# Shaping a nanobody against the toxin YoeB

YoeB is the toxin of a bacterial toxin-antitoxin pair. The site considered here was a set of strands and adjoining loops, with hydrophobic side chains alongside positively charged ones.

Target sequence: MAEKVSKIHYTSHYLKGYAKLPKRIQGKQDKKEQWFRANPFDIRLETHNLQGNLKGFYAYSITRTHRALFRFITPNEVIFYDIGTHSVYK

Starting nanobody: QVQLVESGGGLVQAGGSLRLSCAASGATVSIFVMTWFRQAPGKEREFVAAVFPDGGSTTYLPSVKGRFTISRDNAKNTVYLQMSSLKPEDTAVYYCGGWVQLGPGSGRFKYYWGQGTQVTVSS

Co-folded model of the target and the binder:
Amino acid sequence: MAEKVSKIHYTSHYLKGYAKLPKRIQGKQDKKEQWFRANPFDIRLETHNLQGNLKGFYAYSITRTHRALFRFITPNEVIFYDIGTHSVYK
Amino acid sequence: QVQLVESGGGLVQAGGSLRLSCAASGATVSIFVMTWFRQAPGKEREFVAAVFPDGGSTTYLPSVKGRFTISRDNAKNTVYLQMSSLKPEDTAVYYCGGWVQLGPGSGRFKYYWGQGTQVTVSS
């Protein structure tokens, strides 16, 4: 059974990135976050583990080009670090 | 087969300090996200601190940041929670937990919790 996410913490970097997004993308992220809370590995999110210098981080797709970057504190509690396009992988 | 055993709890005056230990067996803590949670009577279990495997980065419950320090000693396969400037509201059973994902993108996790250690802070 997939674990629900009961708590999301947001870094200031994430919040700044979110505020800079077009309203349309913010709206899509708000909807995707609802899916994420119900199941962070919902197939529609395309959640994946990152490698290299971001080993231990995960990302899911908001759109074809936009991603949210996060880590699990526990299976039920996460931290969102960044949101945007290619820059979330740096 | 994996076992986490907490120790170091006790009764302490407000403003005092305690160091909690979480000794692990059956698994190597260096590859786990190791956590401390606490639960006061009648309340939900609350995240306190985590230490991540690579780089050893940490995160804390805001009300304990600056007062509590989580650390890992890989040689002893043990995780610590150094608590200082303790307040009566820190009174709780403290639980050590550890988890690792079984495969990327699988939604499957292996996680373990200890039995807990009581911390009581008197005013």

Structures and binding changes alike were predicted by computation, not measured. Numbering runs sequentially along each chain, not by an antibody scheme. Each candidate was compared with its parent, the best design up to that point.

## CDR2 and the target's Arg71

Glycine in place of Phe52 and tyrosine in place of Ser57, when placed in the starting nanobody, shifted predicted binding unfavorably. Phe52 had rested against the target's Arg71, and Ser57 had hydrogen-bonded to it. An aromatic ring suits arginine's flat, charged end, so its removal may have hurt, but no reliable complex emerged to show this.

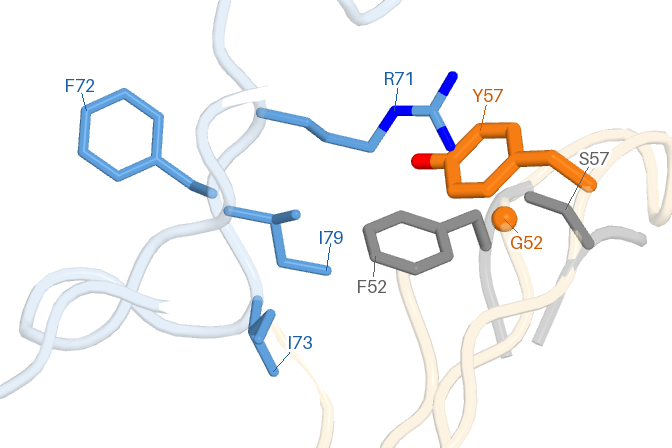
Glycine in place of Phe52 and tyrosine in place of Ser57 near target Arg71 and Ile73, with old side chains gray, new ones orange and target residues blue. Each close-up shows one of several predicted models, with close polar atoms joined by dashes; some don't hold up in repeat predictions, and the text doesn't count them.

Introducing tyrosine in place of both Phe32 and Phe52 decreased the binder's predicted affinity. Phe32, in CDR1, had made no lasting contact, whereas the ring facing the target's Arg71 now carried a hydroxyl. The candidate could not be placed with confidence, and either mutation could have been responsible.

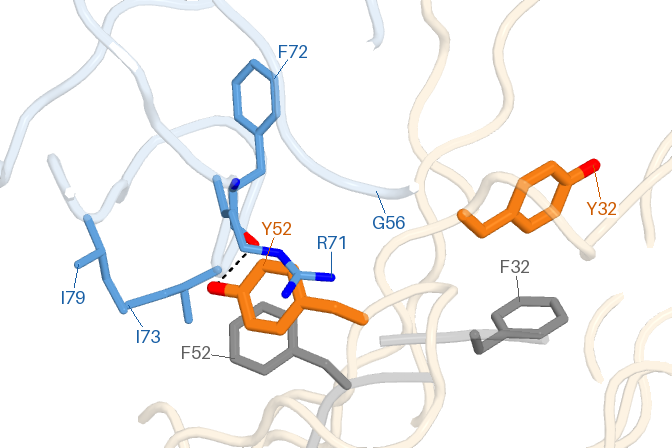
Tyrosine in place of Phe32 and Phe52, with target Arg71, Ile73 and Ile79.

## The hydrophobic patch and its borders

With valine in place of Thr35 and methionine in place of Phe109, the binder was expected to bind about as tightly. Valine met the target's Ile73 as the similarly shaped threonine had, and methionine kept the ring's contacts with target Phe41, Phe72 and Pro75. Nonpolar packing apparently sufficed, but neither mutation was retained.

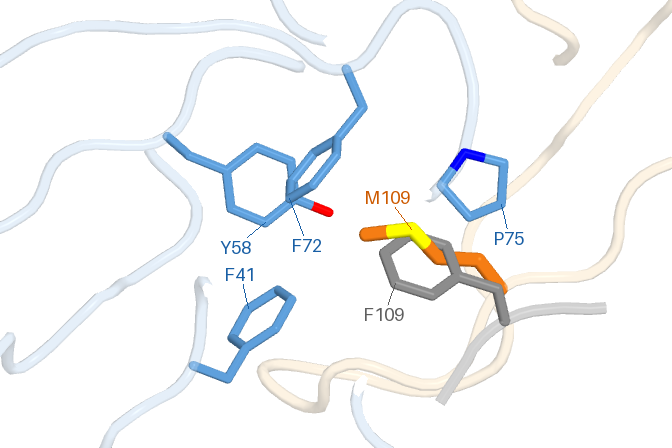
Methionine in place of Phe109, with target Phe41, Phe72 and Pro75.

Alanine in place of Phe52 and serine in place of Asp54, made in the parent, moved modelled binding unfavorably. No dependable structure resulted. Asp54 had only grazed the target's Lys55, so losing the ring against target Arg71 seemed the likelier cause.

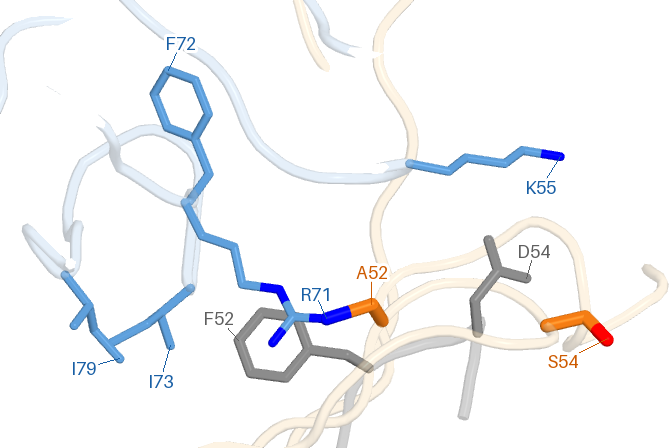
Alanine in place of Phe52 and serine in place of Asp54, with target Lys55 and Arg71.

Introducing tryptophan in place of Phe109 and phenylalanine in place of Tyr111 lowered the binder's computed affinity. Both original CDR3 rings had leaned on the target's Pro75. Bulky tryptophan may have crowded that patch, although the new arrangement was too uncertain to tell.

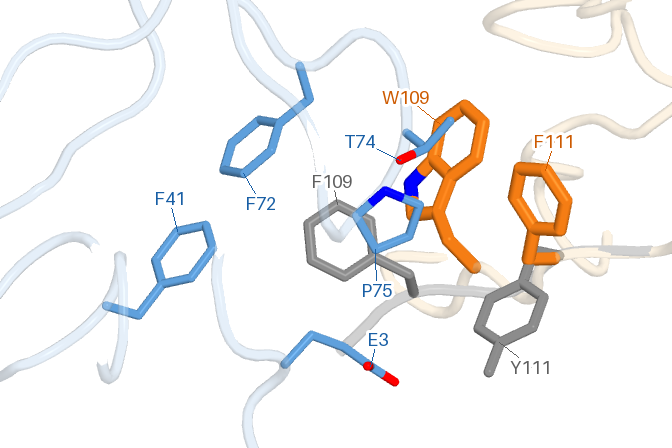
Tryptophan in place of Phe109 and phenylalanine in place of Tyr111, overlaid on the parent's pose beside target Phe41 and Pro75.

With aspartate in place of Pro104 and phenylalanine in place of Tyr111, the binder was expected to bind less tightly. Tyr111 had touched the target's Pro75, while Pro104 had no consistent partner. The candidate's contacts were unresolved; removing a rigid proline might have loosened CDR3.

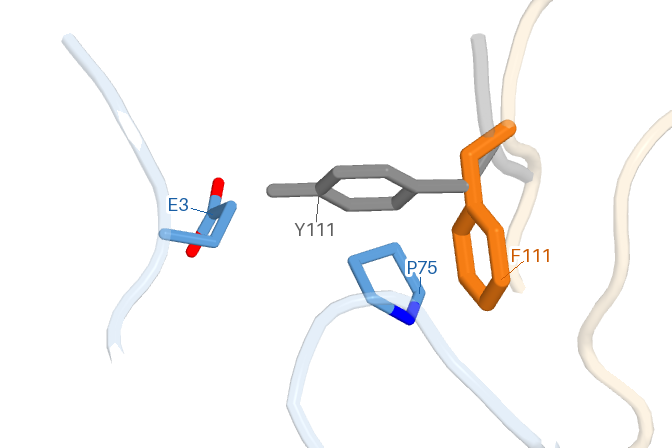
Phenylalanine in place of Tyr111, overlaid on the parent's pose beside target Glu3 and Pro75.

Isoleucine in place of Gln101 and tyrosine in place of Gly107, when placed in the parent, left predicted binding about where it was. Isoleucine still lay against the target's Tyr58 but lost glutamine's hydrogen bond to it. Tyrosine settled on target Phe41, which glycine had merely brushed. Gain and loss may have cancelled, and the starting design remained the parent.

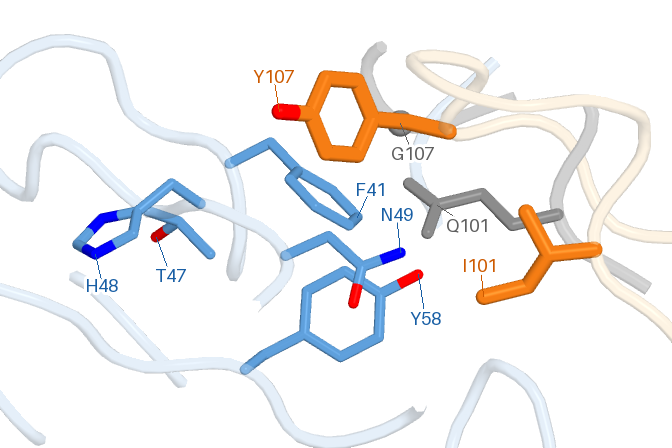
Isoleucine in place of Gln101 and tyrosine in place of Gly107, with target Tyr58 and Phe41.

## The basic residues and Pro75 of the target

Introducing tyrosine in place of Asp54 and aspartate in place of Ser57 increased the binder's predicted affinity. Tyr54 lay against the target's Lys55, which aspartate had hardly reached, and Asp57 replaced serine's hydrogen bond to target Arg71 with a salt bridge. A ring suits lysine's long carbon chain, and a carboxylate complements arginine, so either could have helped. Both were carried forward.

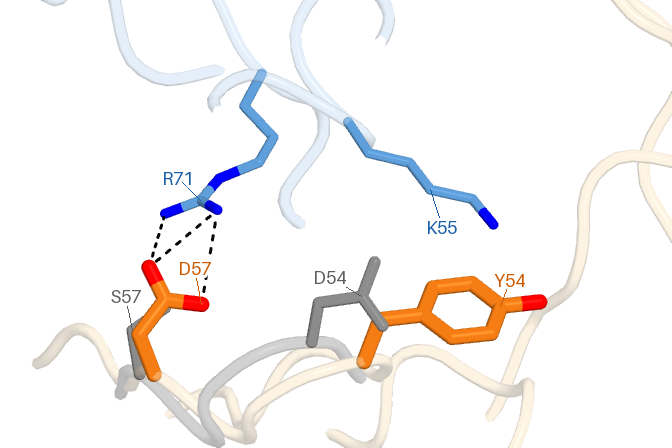
Tyrosine in place of Asp54 and aspartate in place of Ser57, with target Lys55 and Arg71.

With methionine in place of Phe109 and phenylalanine in place of Tyr111, the binder was expected to bind far less tightly. In the parent, both residues had contacted the target's Pro75, and Tyr111 also its Thr74. No trustworthy complex was available to explain the drop. Methionine had been tolerated earlier, but in a different combination.

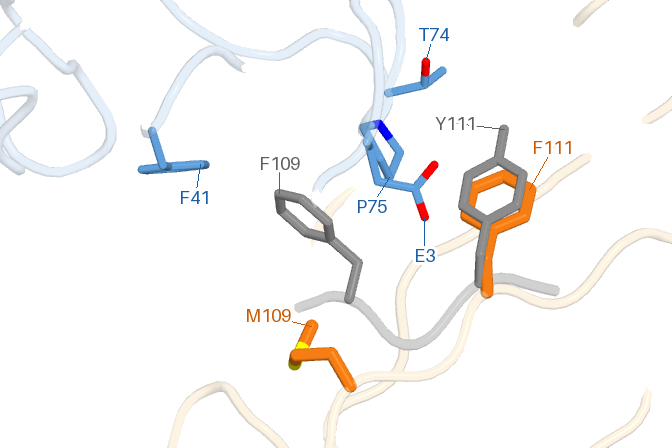
Methionine in place of Phe109 and phenylalanine in place of Tyr111, overlaid on the parent's pose beside target Thr74 and Pro75.

Glycine in place of Tyr54 and glutamine in place of Phe109, made in the parent, shifted computed binding favorably. Glycine gave up the contact with target Lys55, and glutamine only skimmed target Glu3 and Pro75. Elsewhere, however, the binder's Val33 and Phe47 gained packing against target Ile73 and Ile79 respectively, and its Thr59 hydrogen-bonded to target Tyr81. The benefit was perhaps indirect, and this candidate became the parent.

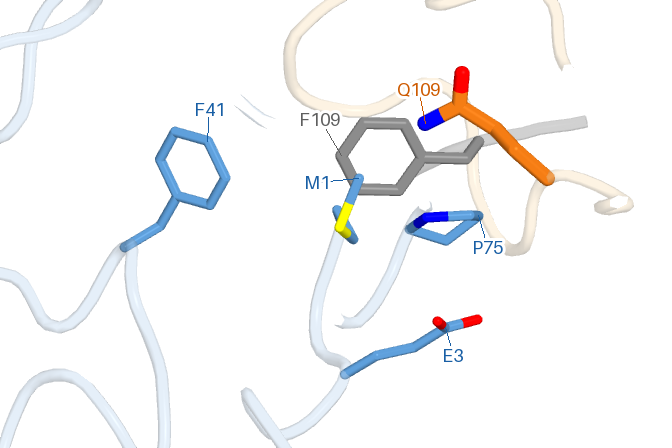
Glutamine in place of Phe109, with target Glu3 and Pro75.

## The target strand from Arg71 to Thr74

Introducing leucine in place of Phe52 and glycine in place of Arg108 sharply decreased the binder's predicted affinity. Phe52 had covered the target's Arg71 and Ile73, whereas Arg108 had scarcely met its Glu3. The candidate had no well-defined placement. Leucine may have substituted poorly for a flat ring, or glycine may have made CDR3 too flexible.

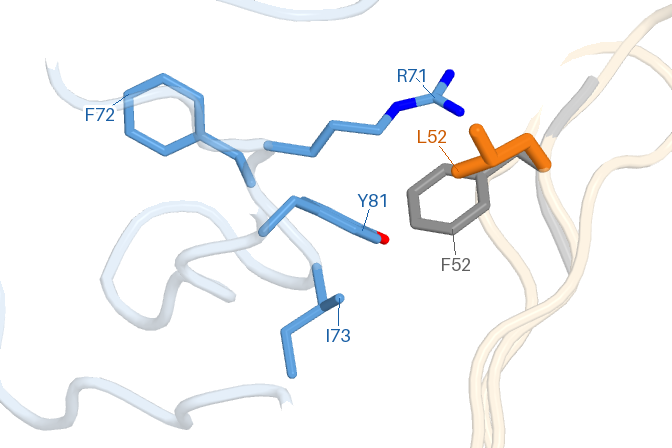
Leucine in place of Phe52, overlaid on the parent's pose beside target Arg71 and Ile73.

With tyrosine in place of Gly54 and leucine in place of Trp99, the binder was expected to bind far more tightly. Tyr54 regained the target's Lys55. Leucine kept tryptophan's packing across target Phe72, Ile73, Thr74 and Pro75, without its hydrogen bond to the Ile73 backbone.

The nanobody also shifted, bringing its Phe52 onto target Ile79 and its Ser106 onto target Phe41. Binder Phe47, Thr59 and Gln101 lost their respective contacts with target Ile79, Tyr81 and Phe72. The smaller leucine may have allowed better seating, although its effect could not be separated from the tyrosine's. Both mutations were kept.

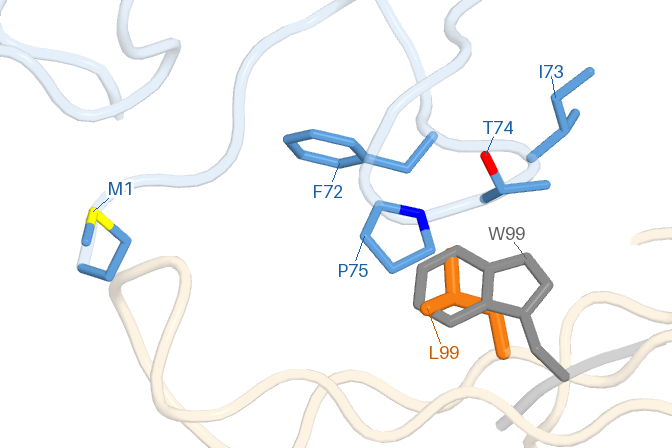
Leucine in place of Trp99, with target Phe72, Ile73, Thr74 and Pro75.

Asparagine in place of Phe52 and phenylalanine in place of Tyr111, when placed in this parent, shifted modelled binding very unfavorably. Phe52 had spanned the target's Arg71, Ile73 and Ile79, and Tyr111 its Thr74 and Pro75. No convincing complex emerged, but a small polar amide seemed ill suited to covering isoleucines.

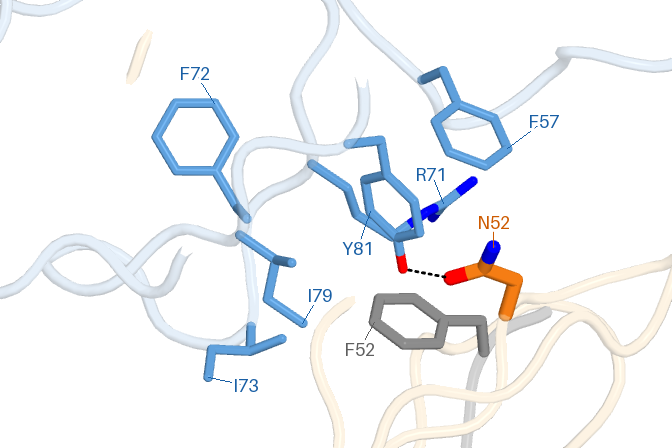
Asparagine in place of Phe52, with target Arg71, Ile73 and Ile79.

Introducing valine in place of Asp57 and tyrosine in place of Ser106 greatly reduced the binder's computed affinity. The nanobody moved, and valine, unable to form the salt bridge to target Arg71, only brushed target Tyr81. Tyrosine hardly reached target Phe41, where serine had packed. Losing the charge pair was a plausible cause, as was the added bulk in CDR3.

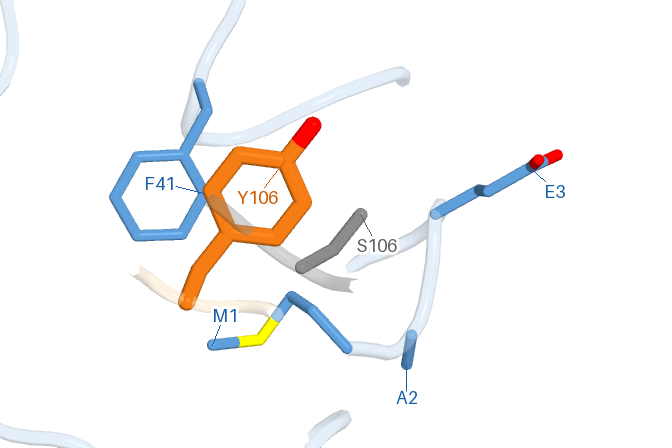
Tyrosine in place of Ser106, with target Glu3 and Phe41.

## CDR3 and the target's Thr74 and Pro75

With isoleucine in place of both Leu99 and Tyr111, the binder was expected to bind far less tightly. Leu99 had covered the target from Phe72 to Pro75, sharing Thr74 and Pro75 with Tyr111. The new contacts were uncertain, but isoleucine branches next to the backbone and may have fitted either position poorly.

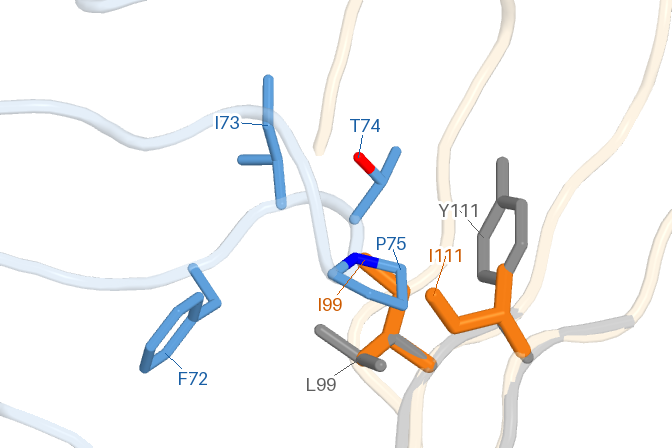
Isoleucine in place of Leu99 and Tyr111, overlaid on the parent's pose beside target Phe72 through Pro75.

Valine in place of Leu99 and isoleucine in place of Tyr111, made in the parent, shifted predicted binding strongly for the worse. Again no reliable placement was found on that stretch of the target. Valine shares isoleucine's early branching, but both candidates also lacked the ring at binder position 111, so the causes remained entangled.

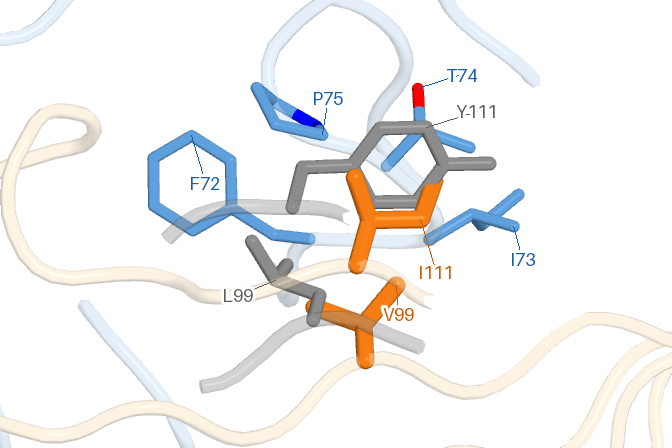
Valine in place of Leu99 and isoleucine in place of Tyr111, with target Phe72 through Pro75.

Introducing asparagine in place of Gly103 and phenylalanine in place of Tyr111 raised the binder's predicted affinity. Phenylalanine kept the packing against target Thr74 and Pro75, so the hydroxyl appeared dispensable here, although earlier candidates with this mutation had fared worse. Asn103, like glycine, made no lasting contact, but neighboring Pro104 now met target Asn49 and formed a backbone hydrogen bond with target Tyr58. Binder Thr35 and Ser106 released target Ile73 and Phe41 respectively. Asparagine may have reshaped the loop, and both mutations were retained.

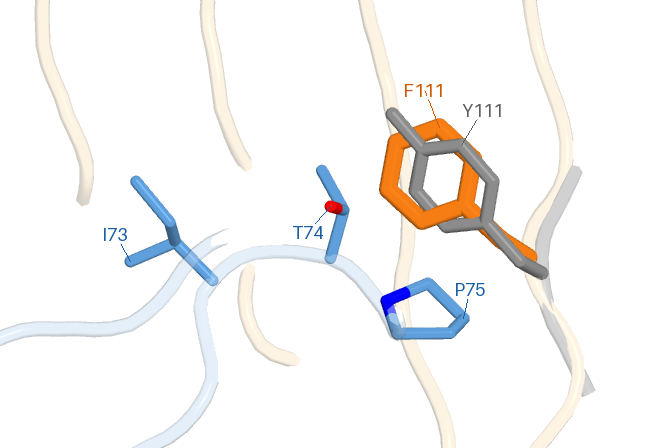
Phenylalanine in place of Tyr111, with target Thr74 and Pro75.

## The interface as a whole

That candidate was the best overall, predicted to bind far better than the start. It differed by Tyr54, Asp57, Leu99, Asn103, Gln109 and Phe111.

Final nanobody: QVQLVESGGGLVQAGGSLRLSCAASGATVSIFVMTWFRQAPGKEREFVAAVFPYGGDTTYLPSVKGRFTISRDNAKNTVYLQMSSLKPEDTAVYYCGGLVQLNPGSGRQKFYWGQGTQVTVSS

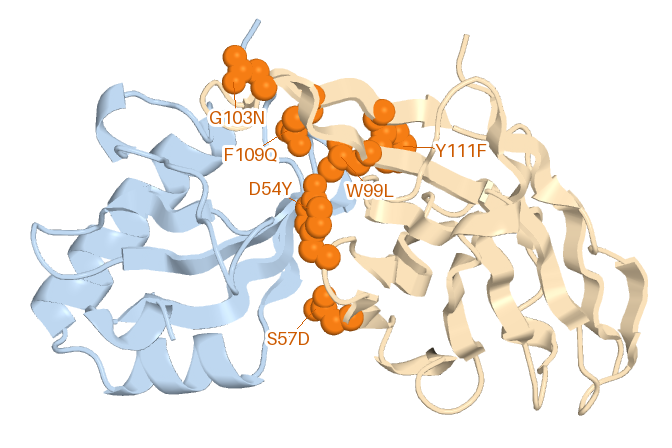
The final complex, with the target pale blue, the binder pale orange and side chains differing from the start as orange spheres.

The predictions favored a binder that covered the target's Phe72 to Pro75 with well-fitting, mostly nonpolar side chains: leucine at binder position 99 and an aromatic ring at 111, supported by Val33, Phe37, Phe47 and the polar Gln109. In CDR2 they favored phenylalanine at 52 across target Arg71, Ile73 and Ile79, aspartate at 57 paired with that arginine, and tyrosine at 54 along target Lys55. The binder's Gln101 and Pro104 supplied hydrogen bonds to target Tyr58.

They disfavored every candidate that replaced the binder's Phe52, along with those carrying valine at 57, aspartate at 104, tryptophan at 109, or beta-branched residues at both 99 and 111. Because mutations always came in pairs, these preferences belonged to combinations and were not established for any single residue.